The starting design is an 87-residue minibinder that settles into no well-defined position on its target, a phosphotyrosine protein phosphatase I domain-containing protein from a Candidatus Woesearchaeota archaeon. All structures and changes in binding described here are predictions, not measurements.

Target sequence: MSLTKIIAVCAANAFRSPSIEAVTRGKLSALGSTVPVLGRGVKADYWSDIVSGREEIQGQYKDAALARALAHPGNYSENIRNMLDQGADPSLVARYVLGEERLAYKLIIQRFCEELNLSLPSGFHQQLKDADLEGSHLIIASDSERKLIPDTVPESRISVLGIEDVLGGTYQDKKPVLREITSKVDRLIPEILAQYQGETQ

Starting binder sequence: MSDRLEKFIKELREISKDFSPQQRKFFKVIVKFFFDLLKDILDDDDDDDDDLLDSLFPTFLSSLKELNLDFLNFTDNDDSSSFFKLR

Here is the predicted structure of the unmutated complex.
Amino acid sequence: MSLTKIIAVCAANAFRSPSIEAVTRGKLSALGSTVPVLGRGVKADYWSDIVSGREEIQGQYKDAALARALAHPGNYSENIRNMLDQGADPSLVARYVLGEERLAYKLIIQRFCEELNLSLPSGFHQQLKDADLEGSHLIIASDSERKLIPDTVPESRISVLGIEDVLGGTYQDKKPVLREITSKVDRLIPEILAQYQGETQ
Amino acid sequence: MSDRLEKFIKELREISKDFSPQQRKFFKVIVKFFFDLLKDILDDDDDDDDDLLDSLFPTFLSSLKELNLDFLNFTDNDDSSSFFKLR
């Protein structure tokens, strides 16, 4: 019915939804809209629990994180390899890698926002909760996250951008994803606003 | 410029003041990694933006306080072992 807020949604609220949030807020501002924008993750608490050690990292995520770190050129990968050779627990090293990637994503997003004169996202790593859904239009990064949205949310309140997660990577690797987000949000926001325009009385 | 670097170094010392020697060694690797990331972020051709650098450092420093380096506190060969060969 009425639109009270827009929520950008991805898995961890670490990269894709903070970026969608910042671009959406900028576009709304350019269109003169005061609709609030938030960022959330459907699995944000799970990934934070992994990084902090409150949850065990599953083998496939452990192996993938280590593979990304060992593929890095230079001293970083050398140090990770040396730690593993010296008997460091691979699960703990993988947790460190995931935490380091979160830091890199914040810096990349901050640079992106400053280049485009956007306000920073309001936060990171925040779990999507049922209370967030009331009056919301959800902009969801990909189908993987879409399938975790409760069936009680009408399809008319959901937009899916089709932005797949690209874990790790450099700023140069992230720039094409950020440009794709910008382009898709620029087209989407006017359509969302038009959808709710007749709901005031 | 040199004042900015001195301030940054002071902040890094404060963050790492309670680190073990092993954690400090790896912390230096982390700091170098992020300097390389900042170089990538600032683009080589037009990297004279001191305002951008000033804005990135607080985010970097804040995030470093969130990293957990406890994985470097092995008890297998306490302090006198040559178990770690990163010399």
């Amino acid at each position: 019915m009425s639109l009270t807020k827009i929520i950008a949604v991805c898995a961890a609220n670490a990269f894709r939804s903070p970026s969608i949030e910042a671009v959406t807020r900028g576009k709304l501002s350019a269109l003169g809209s005061t609709v609030p924008v938030l960022g959330r993750g459907v699995k944000a608490d799970y990934w934070s629990d992994i990084v902090s050690g409150r949850e065990e990292i599953q083998g496939q995520y452990k192996d993938a994180a280590l593979a990304r770190a060992l593929a890095h050129p230079g001293n970083y990968s050398e140090n990770i390899r040396n730690m593993l050779d010296q008997g460091a627990d691979p699960s703990l090293v993988a947790r460190y890698v995931l935490g380091e990637e979160r830091l890199a994503y914040k810096l990349i997003i901050q640079r992106f926002c400053e280049e485009l004169n956007l306000s920073l996202p309001s936060g990171f790593h925040q779990q999507l909760k049922d209370a967030d859904l009331e009056g919301s239009h959800l902009i969801i990064a990909s189908d993987s996250e879409r399938k975790l949205i409760p069936d009680t949310v009408p399809e008319s309140r959901i937009s899916v951008l089709g932005i797949e997660d690209v874990l790790g990577g450099t700023y140069q690797d992230k720039k094409p994803v950020l440009r794709e987000i910008t382009s898709k949000v620029d087209r989407l926001i006017p359509e969302i606003l038009a959808q709710y325009q007749g709901e005031t009385q | 410029m040199s004042d900015r670097l001195e301030k940054f170094i002071k902040e890094l010392r404060e963050i790492s003041k309670d680190f073990s020697p092993q954690q400090r060694k790896f912390f230096k690797v982390i700091v170098k990694f992020f300097f390389d990331l900042l170089k990538d972020i600032l683009d080589d051709d037009d990297d004279d933006d001191d305002d951008l650098l000033d804005s990135l450092f607080p985010t970097f420093l804040s995030s470093l306080k969130e990293l957990n380096l406890d994985f470097l506190n092995f008890t297998d060969n306490d302090d006198s072992s040559s178990f770690f060969k990163l010399r």

The first step puts tyrosine in place of Leu37, in the binder's second helix, and glutamine in place of loop residue Phe83. Neither has an identifiable partner on the target. The predicted effect is negative, and the variant also lacks a reliable pose, so no contacts explain the decline.

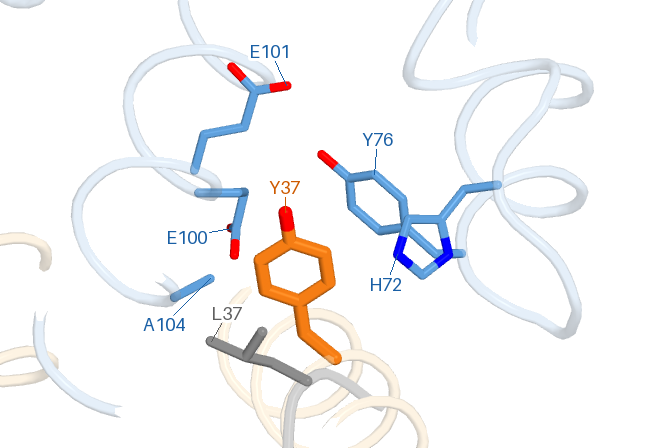
Tyrosine in place of Leu37 near target Tyr76, Glu100 and Ala104, with the old binder overlaid on the new pose; close-ups show the old side chain gray, the new one orange and target residues blue. Each close-up shows one of several predicted models, with close polar atoms joined by dashes; the discussion ignores those that don't recur across predictions.

Still on the starting design, valine goes in place of Ile30 and serine in place of Asp40, both in helix 2 and without known contacts. The predicted effect is neutral. Trimming one side chain and removing a charge leaves the binder's position as uncertain as before.

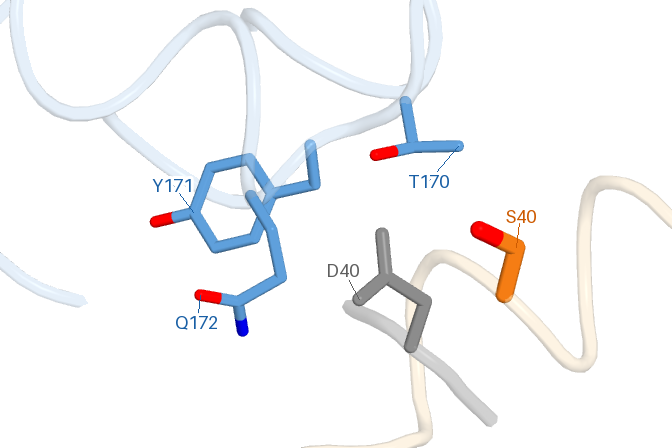
Serine in place of Asp40, with target Thr170, Tyr171 and Gln172.

Next come tyrosine in place of Phe26 and asparagine in place of Phe34, in helix 2, with lysine in place of Ser63, in helix 3. None has a defined partner. The predicted effect is negative. All three substitutions add polarity, but without a dependable pose the cause stays unclear.

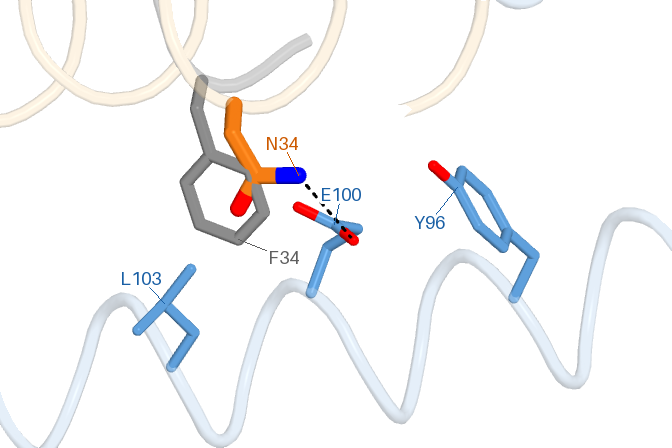
Asparagine in place of Phe34 near target Tyr96, Glu100 and Leu103, with the old binder overlaid on the new pose.

The following step has tyrosine in place of Ile30, in helix 2, and phenylalanine in place of Leu52, in helix 3, again at positions without established contacts. The predicted effect is strongly positive, and this variant becomes the running best. It takes up a defined pose, with Tyr30 against target Glu100 and Leu103, and Phe52 against target Gln110, Arg111 and Glu114. Broad rings can cover the nonpolar stems of polar side chains, and these may anchor separate parts of the interface, although their shares cannot be separated.

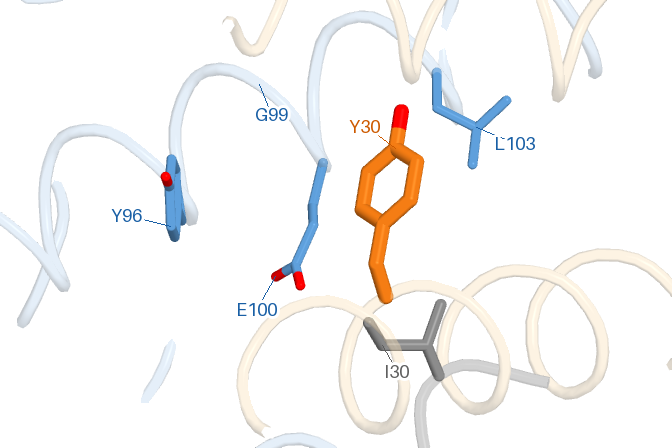
Tyrosine in place of Ile30, with target Tyr96, Gly99, Glu100 and Leu103.

Glutamate in place of Leu37 is then paired with arginine in place of Leu67. Leu37 rests on target Leu103, Ala104 and Leu107, and Leu67, in helix 3, on target Tyr96. Here the predicted effect is strongly negative. The defined pose disappears, plausibly because one or both charges are costly to bury against nonpolar surface.

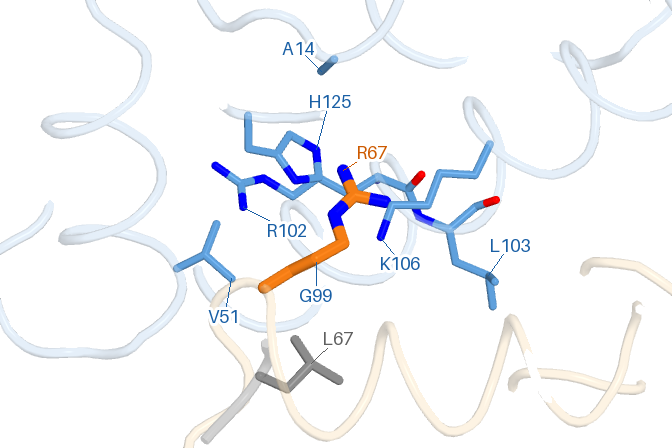
Arginine in place of Leu67 near target Gly99, Arg102 and Leu103, with the variant overlaid on the earlier pose.

A single substitution follows, valine in place of Phe71, a helix 4 residue that lies against target Leu92. Its predicted effect is negative. Val71 only grazes target Val51, Ser52 and Leu92, and the binder shifts. Binder Ser55 gains a hydrogen bond to target Gln110, but binder Phe26 and Leu67 lose their packing on target Met83 and Tyr96. The ring's bulk probably helps seat the binder.

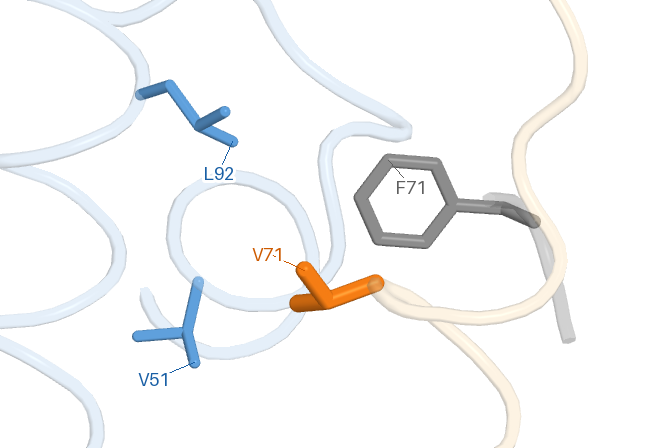
Valine in place of Phe71 near target Val51 and Leu92, with the old binder overlaid on the new pose.

Another step combines threonine in place of Ile41, alanine in place of Leu42 and alanine in place of Phe60. Ile41, in helix 2, contacts target Leu107, Arg111 and Tyr171, and its backbone hydrogen-bonds to that arginine. Leu42 just brushes the same arginine, and Phe60, in helix 3, meets target Leu103. The predicted effect is negative by a wide margin. No reliable pose survives, probably because so much hydrophobic surface goes at once.

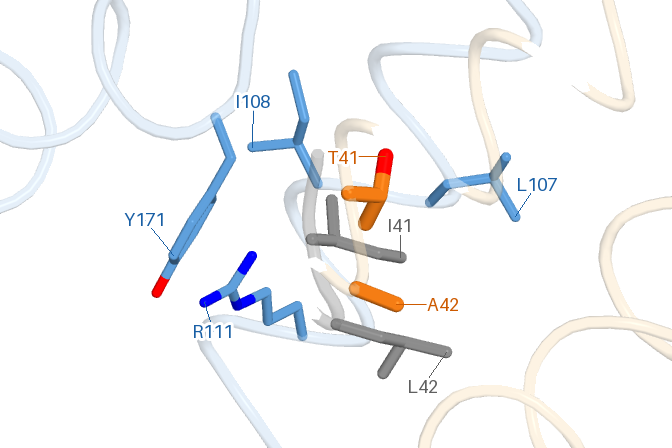
Threonine in place of Ile41 and alanine in place of Leu42, with target Leu107, Ile108, Arg111 and Tyr171.

Asparagine in place of Leu72 alters a helix 4 residue that leans on target Leu92. The predicted effect is negative. Asn72 makes no lasting contact, and neighboring Phe71 also lets go of that leucine, suggesting that a polar amide suits this hydrophobic cluster poorly.

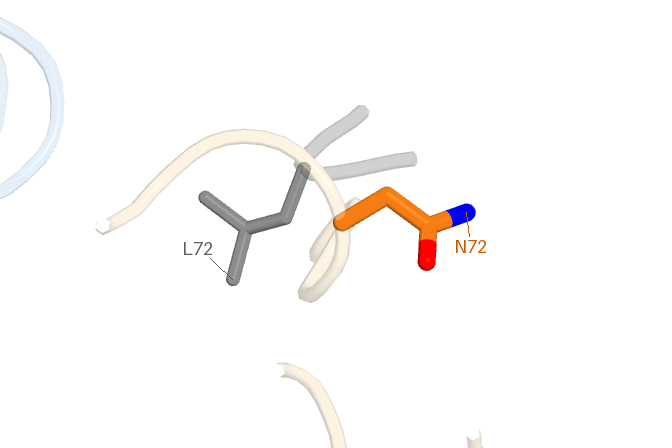
Asparagine in place of Leu72, with the old binder overlaid on the new pose and no target residue close enough to draw.

Alanine now goes in place of Val29, isoleucine in place of Leu37 and isoleucine in place of Asn68. Val29, in helix 2, touches target Met83, and Leu37 covers target Leu103, Ala104 and Leu107. Loop residue Asn68 rests on target Ser52 and hydrogen-bonds to its backbone. The predicted effect is large and negative. In a shifted pose, Ile37 keeps its partners, Ala29 meets target Asn79 instead, and Ile68 loses contact. The missing hydrogen bond and the smaller side chain at 29 are both plausible causes.

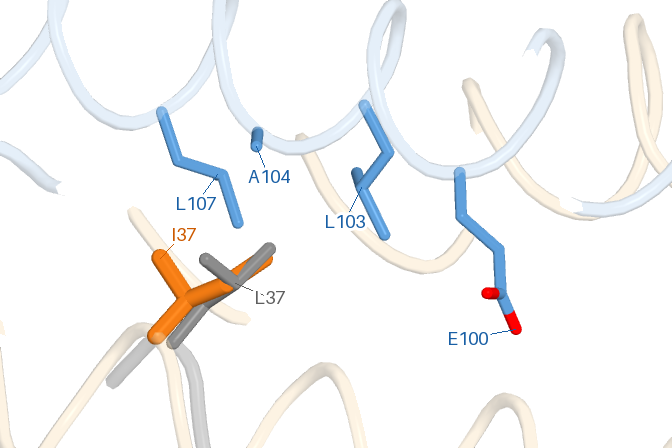
Isoleucine in place of Leu37, with target Glu100, Leu103, Ala104 and Leu107.

The next substitution is alanine in place of Leu56, which sits in helix 3 against target Leu107 and Gln110. The predicted effect is positive, and the running best takes on the alanine. Ala56 scarcely reaches those residues, but binder Phe52 now meets target Leu107, and binder Ile41 reaches target Ile108. Hydrogen bonds to target Arg111 and Lys106 are lost, so the contacts tell a mixed story. A small side chain may give its neighbors room to settle.

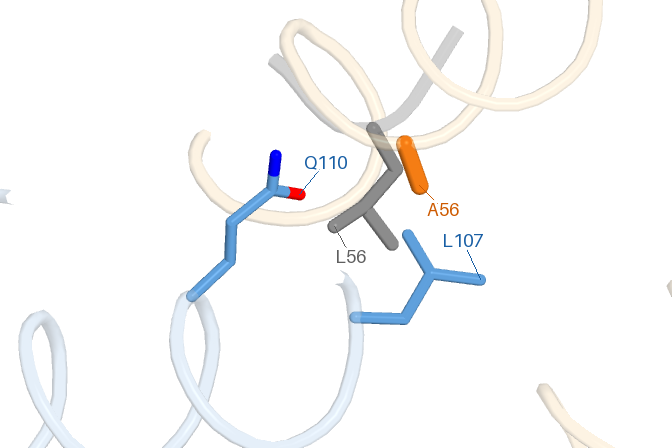
Alanine in place of Leu56, with target Leu107 and Gln110.

That design receives histidine in place of Phe26, leucine in place of Phe52 and tyrosine in place of Thr59. Phe26 contacts target Met83 and Tyr96. Phe52 lies across target Leu107, Gln110 and Arg111, with a backbone hydrogen bond to Glu114. Thr59, in helix 3, touches target Lys106 and Leu107 and hydrogen-bonds to Gln110. A strongly negative predicted effect follows, and the pose becomes undefined. Losing either phenylalanine, or crowding the threonine's site with a ring, could be responsible.

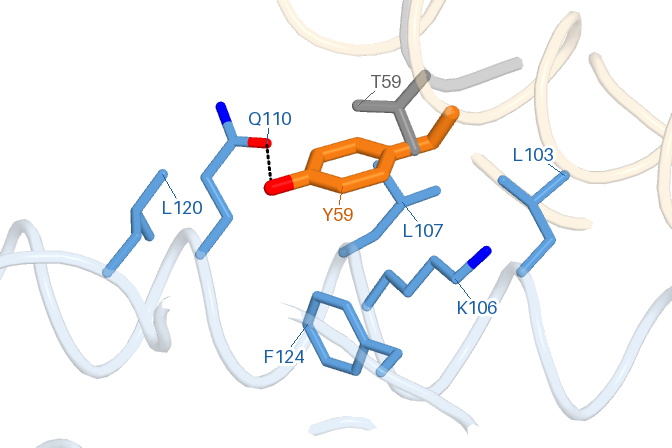
Tyrosine in place of Thr59, with target Leu103, Lys106, Leu107 and Gln110.

In the binder's loops, methionine goes in place of Asp44, which has no stable contact, and glycine in place of Phe84, which touches target Ala88. The predicted effect is sharply negative. Met44 skims target Arg111, and Gly84 skims target Gln86 and Ala88. The binder shifts, and its Phe26, Tyr30 and Phe33 lose packing contacts. The local changes do not readily explain such a rearrangement.

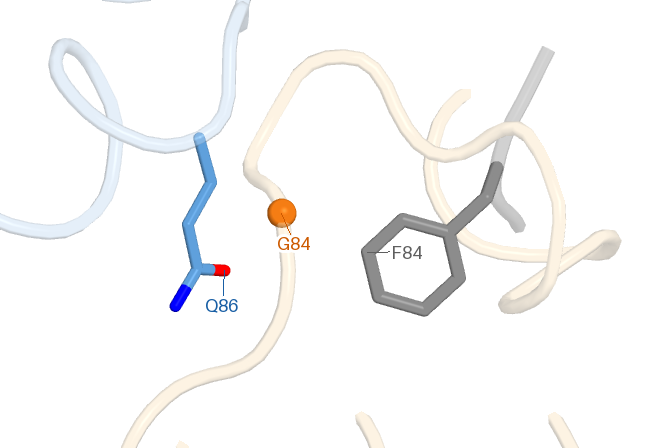
Glycine in place of Phe84 near target Gln86, with the old binder overlaid on the new pose.

Glutamine in place of Phe84 revisits the contact with target Ala88, together with tyrosine in place of Arg87, a terminal residue with no regular partner. This time the predicted effect is neutral. Neither new residue holds on to the target, so the ring at 84 appears dispensable.

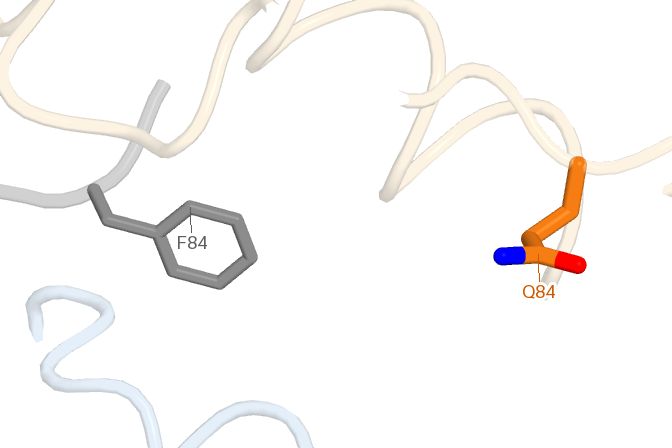
Glutamine in place of Phe84, with the old binder overlaid on the new pose and no target residue close enough to draw.

Alanine in place of Ser63 comes with methionine in place of Leu72. Ser63 touches target Leu103, while Leu72 has no persistent contact in the running best. The predicted effect is strongly negative, and no trustworthy pose remains. The contacts do not account for so large a response to such mild substitutions.

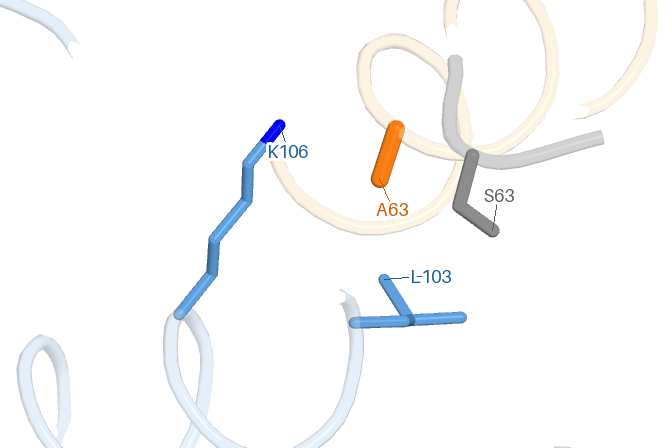
Alanine in place of Ser63, with target Leu103 and Lys106.

A further step brings histidine in place of Val29, glutamate in place of Asp40 and glutamine in place of Arg87. Val29 lies against target Asn79 and Met83. Asp40 rests on target Thr170 and Tyr171 and hydrogen-bonds to the tyrosine's backbone, while Arg87 is unengaged. The predicted effect is positive, and all three substitutions enter the running best. His29 keeps the valine's partners, adds target Tyr76 and hydrogen-bonds to target Glu100. Glu40 adds a hydrogen bond to the backbone of target Gln172, and Gln87 stays free. Longer reach at 29 and 40 may explain the gain, though neither is tested alone.

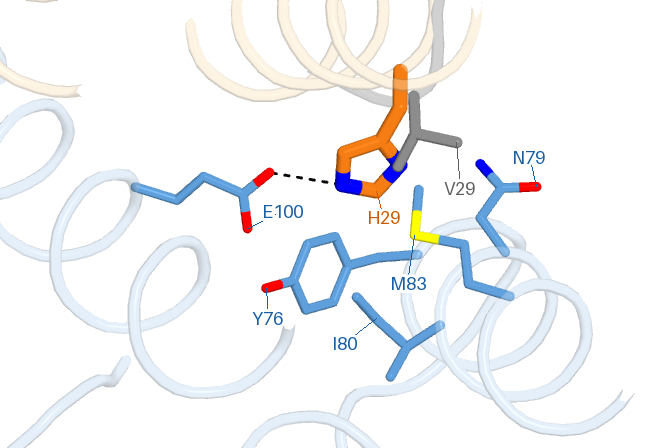
Histidine in place of Val29, with target Tyr76, Asn79, Ile80, Met83 and Glu100.

Glutamine then goes in place of Leu37, serine in place of Asp45 and proline in place of Asp70. Leu37 contacts target Ala104 and Leu107, whereas the aspartates, in a loop and helix 4 respectively, have no steady partners. The predicted effect is neutral, so the running best stands. Gln37 keeps only the alanine contact, Ser45 hydrogen-bonds to target Arg111, and Pro70 makes no contact. Elsewhere, binder Tyr30 gains target Tyr96, while binder His29 loses Tyr76 and its bond to Glu100. Gains and losses may cancel.

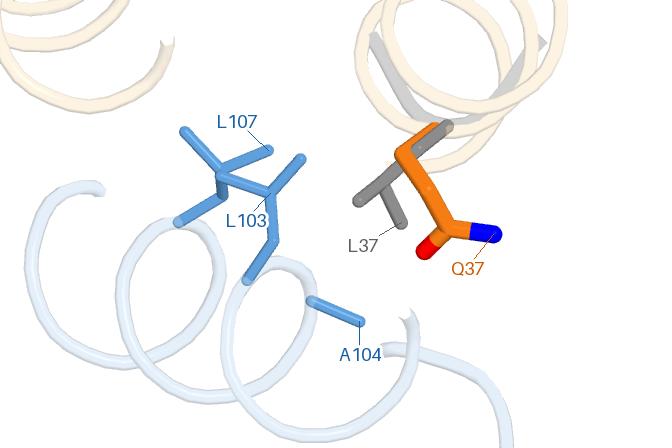
Glutamine in place of Leu37, with target Leu103, Ala104 and Leu107.

The best design overall therefore carries His29, Tyr30, Glu40, Phe52, Ala56 and Gln87. It has a well-defined modelled interface and is predicted to bind far better than the starting design.

Final binder sequence: MSDRLEKFIKELREISKDFSPQQRKFFKHYVKFFFDLLKEILDDDDDDDDDFLDSAFPTFLSSLKELNLDFLNFTDNDDSSSFFKLQ

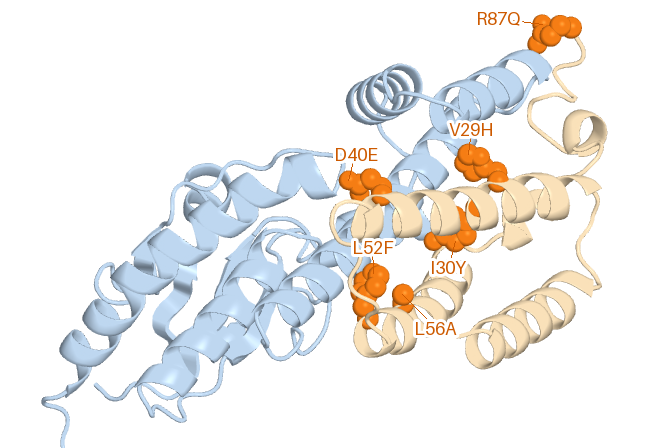
The final complex, with the target pale blue, the binder pale orange and side chains that differ from the start as orange spheres.

The predictions favor a binder that covers the target's helical surface from Tyr96 to Arg111, especially Leu103 and Leu107, with aromatic and aliphatic side chains. Binder Tyr30 and Phe52, the pair that first yields a defined pose, are supported by Phe26, Phe33, Ile41, Phe60 and Leu67. Position 71 does better with a ring than with valine, position 72 with leucine than with asparagine, and position 56 with alanine than with leucine.

Around this core, the models favor polar groups that reach specific partners: binder His29 to target Glu100, Glu40 to the backbone of Tyr171 and Gln172, Thr59 to Gln110, and Asn68 to the backbone of Ser52. Binder Asp44, Asp49 and Glu66 form salt bridges with target Lys175, Arg111 and Lys106, respectively. The predictions argue against placing charges at 37 and 67 together, although neutral glutamine at 37 is tolerated in one combination, and against shrinking several hydrophobic contact residues at once.